# Mutations in a minibinder against Streptomyces SapC

The target is the spore associated protein SapC from Streptomyces, or possibly one domain of it.

Target sequence: MKTSHAALILAAVGAAHLVQKHLHQRQQNEVAVARIQNDWLTHLTTHPDFAQLWAPKDMDVKEYVQLLHANQQICALSLRHQLGLIRGSRLRFIAKAVMEKEIGRRYWAKFGSFREEEAAGDKLAERFTAALHDAYVAHPDTQPVGV

Starting binder sequence: DDDDDDDDDDEKALLAAHYFFLFFFFAKLYNLLKKKYGLSNDEIISLFDPDIIHQKEPMKLILDVMEEILDEEPPNNPYYEEAKEKIRKLKESL

A model of the two together, with the target as the first chain:
């Protein structure tokens, strides 16, 4: 009896430890992915010949680099949200700050629907994209004339 | 009406492929570097370090893995073929 209780307690502690290690490793992997993406985007935005190669055929390279900078900022925000470092009213405040800049609004006009489509079915990602979308539509420069 | 639809669909397909390709695809790149190429998180991060990524061998490895990902995607996406050609040209310039 006492031996089987001790074995059950040790098994439960071991299982909880394994779950905690798994969650920590997943976060480290998410940070690594976000970091290599950020460093790639930094390379693109600081090397004009390289950026020109990747720019869509019909898009001005200067506009493309500005959109890449906006994407880089939004990816960093997304990571902070995924890690639980920002949420709720703080996320809404920062999303508003992103949309105060014209390039943030241009980015969302072009790519926001793709981020929303990717987020579908993931409630955490849906909250993130909803906060950005709400800030976008609330900004006076995105509203129809006479609003 | 049909004329506008064709142009709009091509632009949307290009932007969608561009978004998934340049912004989304880094999870695939990371997984391939880790699982197939056996790199640690630190080695993968180092590959993209600003002081290293501009070097010929690191950039060639990154571009080789990107091309491998593109080869696994469904055929007949025009942006994927354009991206493969961009990668080939960049590798030739290294």

All structures and outcomes described here come from computation rather than experiment.

## A to S at position 16 and Y to D at position 30

The first candidate mutates the binder from A to S at position 16 and Y to D at position 30, and predicted affinity decreases. In helix 1, S16 still lies against target F114. In helix 2, Y30 hydrogen-bonds to target N29 and covers A32 and V33, whereas the short, charged aspartate reaches only V33. Losing the ring is the likelier cause, although binder K86 also releases target W54.

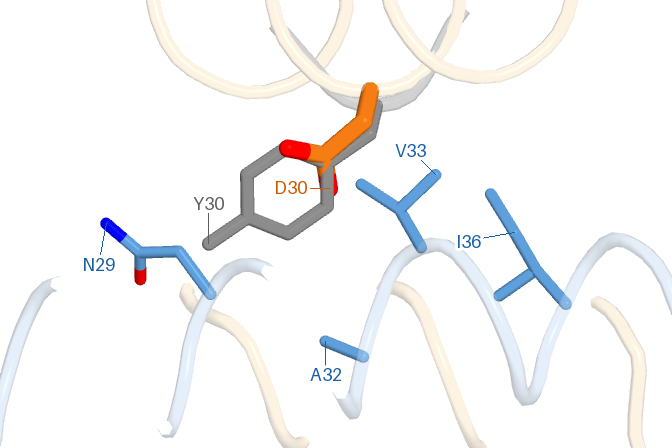
Y to D at position 30, with the old side chain in gray, the new one in orange, and target N29, A32, V33 and I36 in blue. Throughout, dashed lines are the polar contacts of just the one model drawn; the text counts only contacts that most of the models share.

## Y to R at position 19, F to V at 48 and K to L at 86

With these mutations, the modelled interface deteriorates sharply from the start. Originally, Y19 in helix 1 meets target F111, F114, R115 and E118, F48 in helix 3 rests on target I36 and W40, and K86 in helix 5 hydrogen-bonds to the target backbone from L53 to A55. A leucine side chain cannot make such bonds, but the candidate cannot be placed reliably, so the cause remains unresolved.

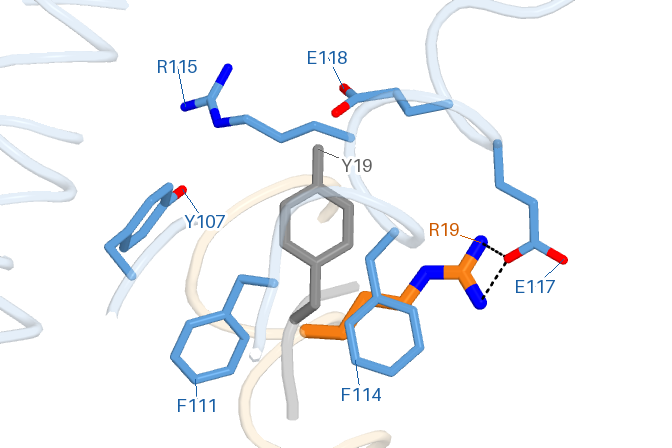
Y to R at position 19, with target F111, F114, R115 and E118.

## L to A at position 14, L to V at 22 and F to N at 23

Computed binding stays about level. Position 14 has no lasting target contact in either form. The backbone of loop residue V22 gains a hydrogen bond to target Q37, and N23 in helix 2 bonds to target Q37 and N71. These bonds may only repay the cost of removing water from polar groups. The start remains the running best.

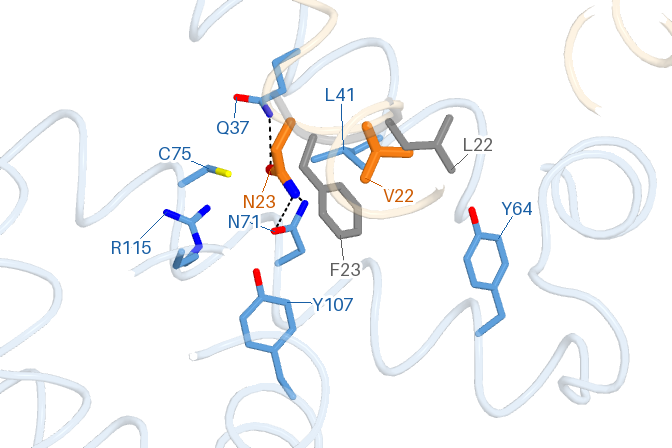
F to N at position 23 and L to V at 22, with target Q37, Y64 and N71.

## I to M at position 62 and E to S at 82

This pair is expected to reduce affinity greatly. In the starting design, I62 in helix 4 sits against target W40, while E82 in helix 5 only grazes target K57. Replacing a branched side chain with flexible methionine could loosen the packing, but there is no dependable model of the new complex to show it.

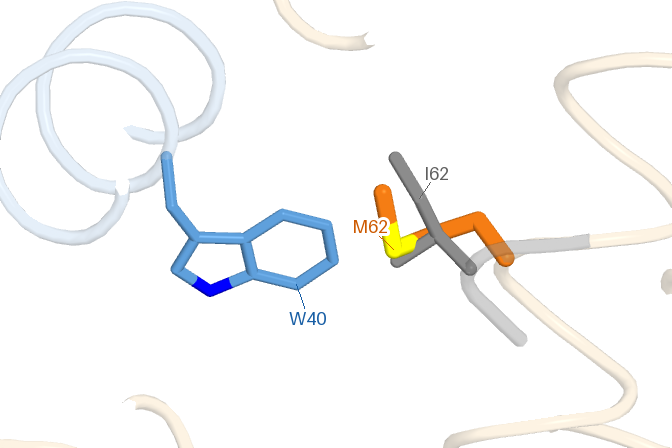
I to M at position 62, with target W40.

## L to F at position 22, I to V at 45 and I to M at 62

Predicted affinity decreases steeply relative to the start. F22 reaches target W54, V45 in helix 3 retains target A32 and R35, and M62 retains target W40. The losses lie elsewhere: binder M59 leaves target W40, binder L90 leaves target F50, and binder K86 loses its bond to the target W54 backbone. Methionine at 62, shared with the previous candidate, is suspect but is never tested alone.

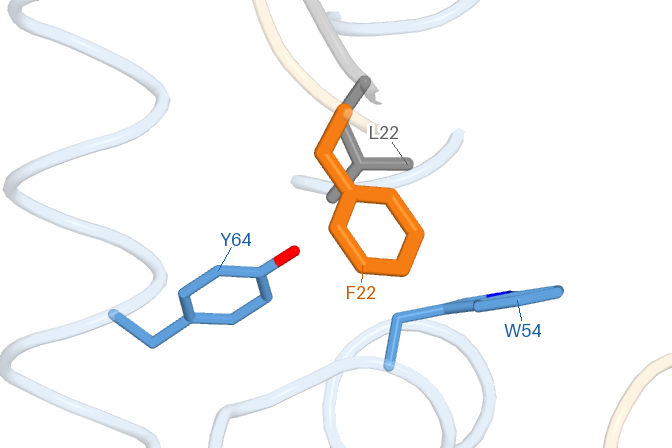
L to F at position 22, with target W54 and Y64.

## L to K at position 15 and F to M at 26

Little change in affinity is expected from this candidate. K15 in helix 1 gives up target F111 but keeps F114 and forms a salt bridge with E117. In helix 2, M26 covers target I36, Q37 and W40 as phenylalanine does, suggesting that another sizeable nonpolar residue can serve there. Neither mutation is retained.

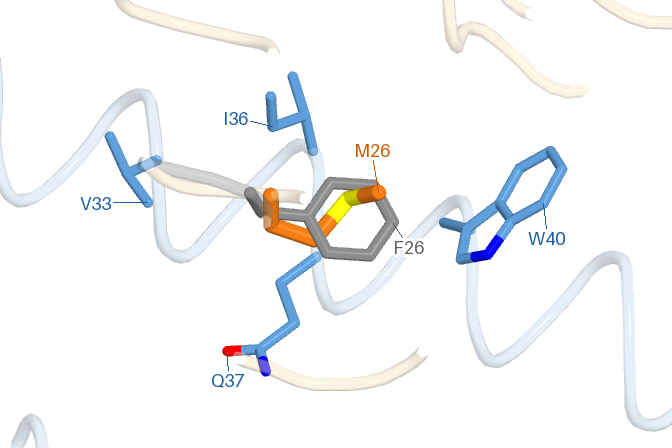
F to M at position 26, with target I36, Q37 and W40.

## E to R at position 11, L to K at 15 and I to V at 45

The modelled interface improves, and this candidate becomes the running best. Whereas E11 has no stable partner, R11 lies along target F114, hydrogen-bonds to S113 and forms a salt bridge with E117. K15 also pairs with target E117, while V45 keeps target R35 and loses A32.

The binder shifts as well, bringing its L14 against target P56, F111 and F114. Long, positive side chains plausibly suit an acid beside an aromatic ring, but their contribution cannot be separated from this rearrangement.

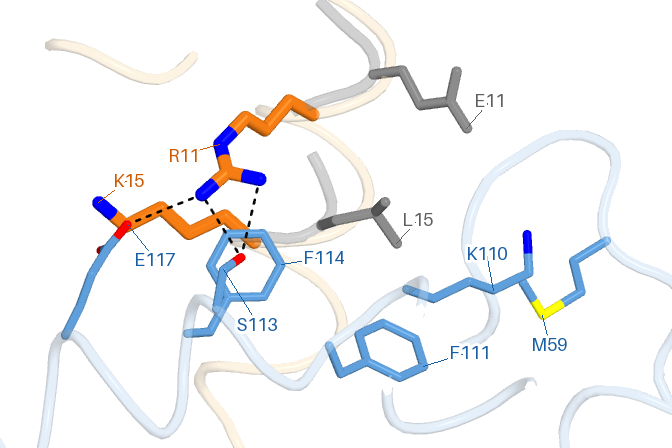
L to K at position 15 and E to R at 11, with target F111, S113, F114 and E117.

## F to L at position 20 and L to S at 22

Computed binding goes up, and both mutations join the running best. L20 in helix 1 preserves the contact with target W54. In the shifted binder, L22 presses against target E118, whereas serine only brushes it and Q37. Binder H18 exchanges a hydrogen bond to target Y107 for one to E118. Removing a greasy side chain may free that carboxylate for a polar partner, though neither mutation is isolated.

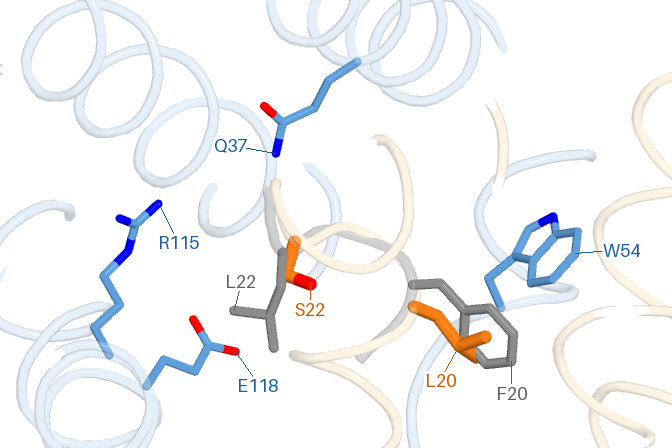
L to S at position 22 and F to L at 20, with target Q37, W54 and E118.

## S to A at position 22, K to N at 34 and L to T at 63

These mutations are expected to reduce affinity and are discarded. A22 is as peripheral as serine. The shorter N34 in helix 2 loses lysine's hydrogen bond to target N29, and T63 in helix 4 loses leucine's contact with target W54. Either loss of reach could account for the result.

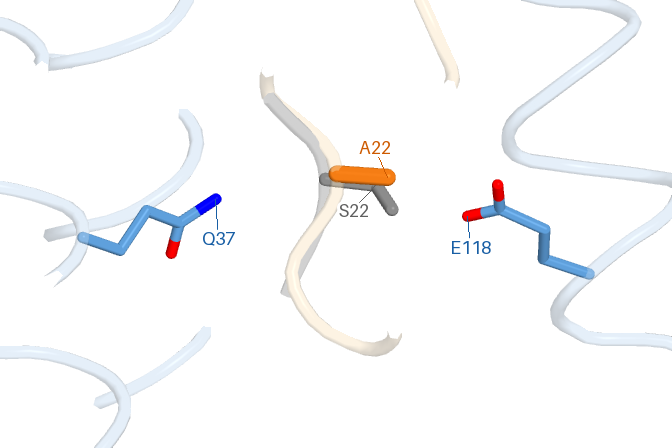
S to A at position 22, with target Q37 and E118.

## F to D at position 48 and L to V at 90

Here the modelled interface deteriorates severely, leaving the running best unchanged. D48 abandons target I36 and W40, and binder I53 also loses W40. In helix 5, V90 keeps target L53 and trades F50 for W54. Putting a charge in place of a ring at a hydrophobic patch is the more plausible cause, consistent with the earlier candidate containing V48.

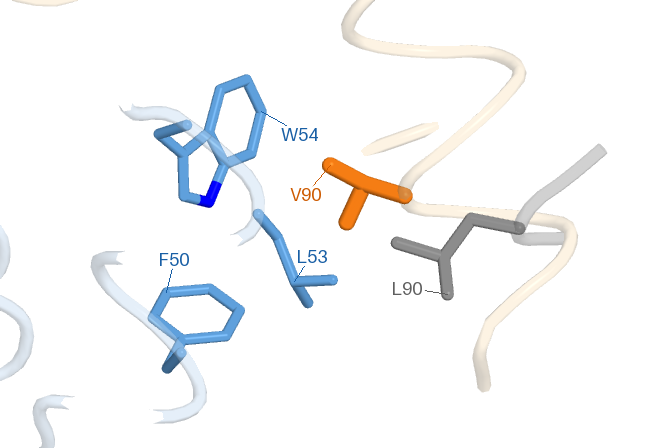
L to V at position 90, with the old binder superimposed on the new pose beside target F50, L53 and W54.

## R to I at position 11 and I to L at 87

Predicted affinity is essentially unchanged, and the pair is not kept. I11 loses the salt bridge to target E117 and scarcely reaches F114, while L87 in helix 5 still meets target W54. The arginine therefore seems dispensable here, perhaps because binder K15 can also pair with that acid.

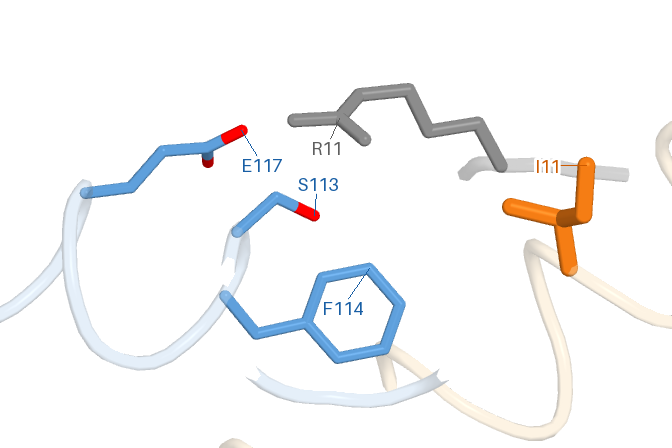
R to I at position 11, with target S113, F114 and E117.

## F to N at position 21, F to R at 23 and L to A at 90

This combination is expected to enhance affinity and becomes the running best. F21, at the end of helix 1, sits among target W40, L41, L44, W54, Y64 and L68. Asparagine gives up most of that packing but hydrogen-bonds to W40, W54 and Y64, and the backbone bond to target Q37 survives. Tryptophan and tyrosine carry polar groups, so a small amide may suit this aromatic pocket.

R23 keeps target V33 and A34 and adds hydrogen bonds to Q37 and the C75 backbone. A90 retains target F50 but loses L53. The new bonds offer a reasonable explanation, although the gain belongs to the mutations jointly.

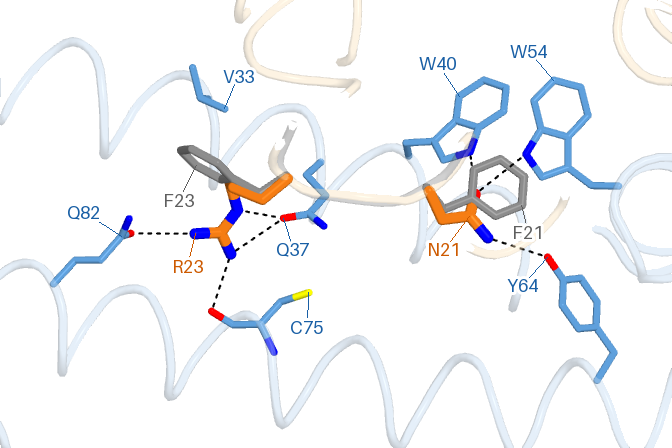
F to N at position 21 and F to R at 23, with target Q37, W40, W54, Y64 and C75.

## K to W at position 15 and K to N at 89

Computed binding hardly moves, so the running best stands. W15 stays on target F114 without the E117 salt bridge, and position 89 in helix 5 remains at the fringe of target L53. A positive charge appears unnecessary at either position.

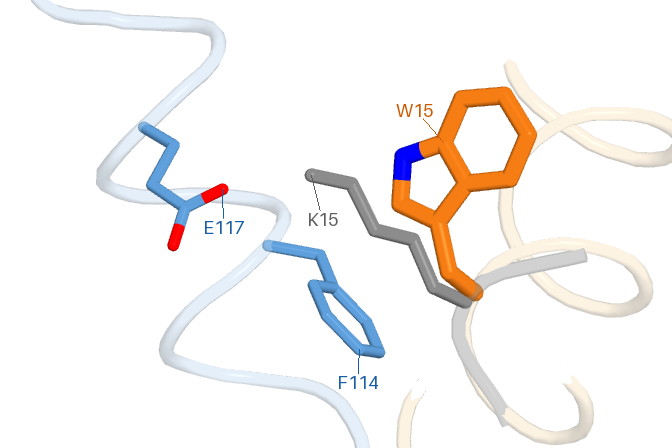
K to W at position 15, with target F114 and E117.

## R to F at position 23, I to L at 44 and V to Y at 45

The modelled interface holds roughly steady, and the mutations are not adopted. F23 forfeits the hydrogen bonds to target Q37 and C75 but touches E30, V33 and A34. In helix 3, L44 largely withdraws from target I36, while Y45 spreads over target A32, R35 and I36. The added packing may offset the losses.

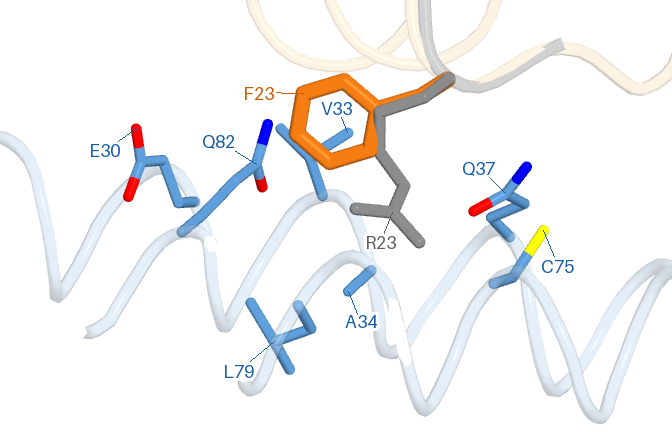
R to F at position 23, with target E30, V33, A34, Q37 and C75.

## D to N at position 5, K to I at 15 and R to L at 23

No appreciable change in affinity is predicted, and the running best is retained. Position 5, in the N-terminal loop, has no persistent contact. I15 keeps target F114, and L23 keeps target V33, A34 and Q37, although both lose their polar interactions. The aliphatic portions of lysine and arginine may thus supply much of their value here.

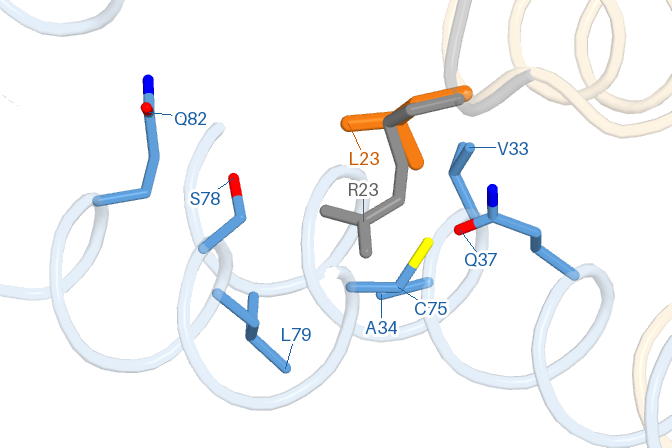
R to L at position 23, with target V33, A34, Q37 and C75.

## The final design and what the predictions favor

The overall best design carries R11, K15, L20, N21, S22, R23, V45 and A90. Its interface is modelled with confidence, and predicted affinity increases greatly over the start.

Final binder sequence: DDDDDDDDDDRKALKAAHYLNSRFFFAKLYNLLKKKYGLSNDEIVSLFDPDIIHQKEPMKLILDVMEEILDEEPPNNPYYEEAKEKIRKAKESL

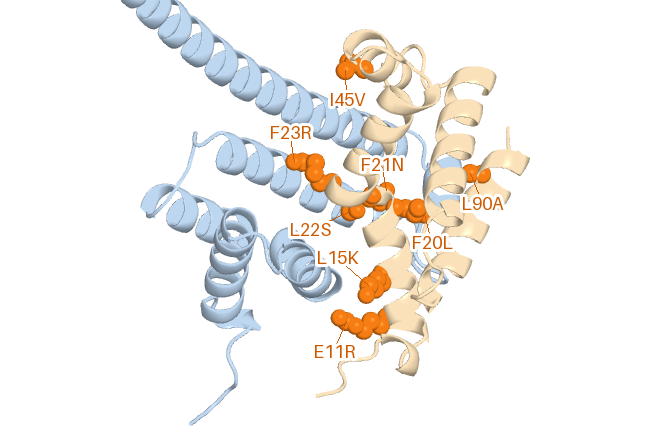
The final complex, with the target in pale blue, the binder in pale orange and the mutated side chains as orange spheres.

The predictions favor a hydrophobic binder face, with F26, F48, I53, M59 and M66 around target W40, and L20, L63 and I87 against target W54. Within it, they favor a small amide at position 21 that can bond to the target's aromatic side chains. At the edges, binder Y30 and K34 bond to target N29, and binder K86 to the target backbone.

Near target F114 and E117, binder L14 supplies packing, and positive residues at 11 and 15 fit well, though each appears replaceable. Serine is favored at 22, beside target E118, while position 23 accepts arginine or a large nonpolar residue.

The predictions argue against aspartate at 30 or 48, valine at 48, methionine at 62, and shortening 34 and 63 together. Arginine at 19 and leucine at 86 also warrant caution. Because every candidate combines mutations, each of these preferences remains an inference.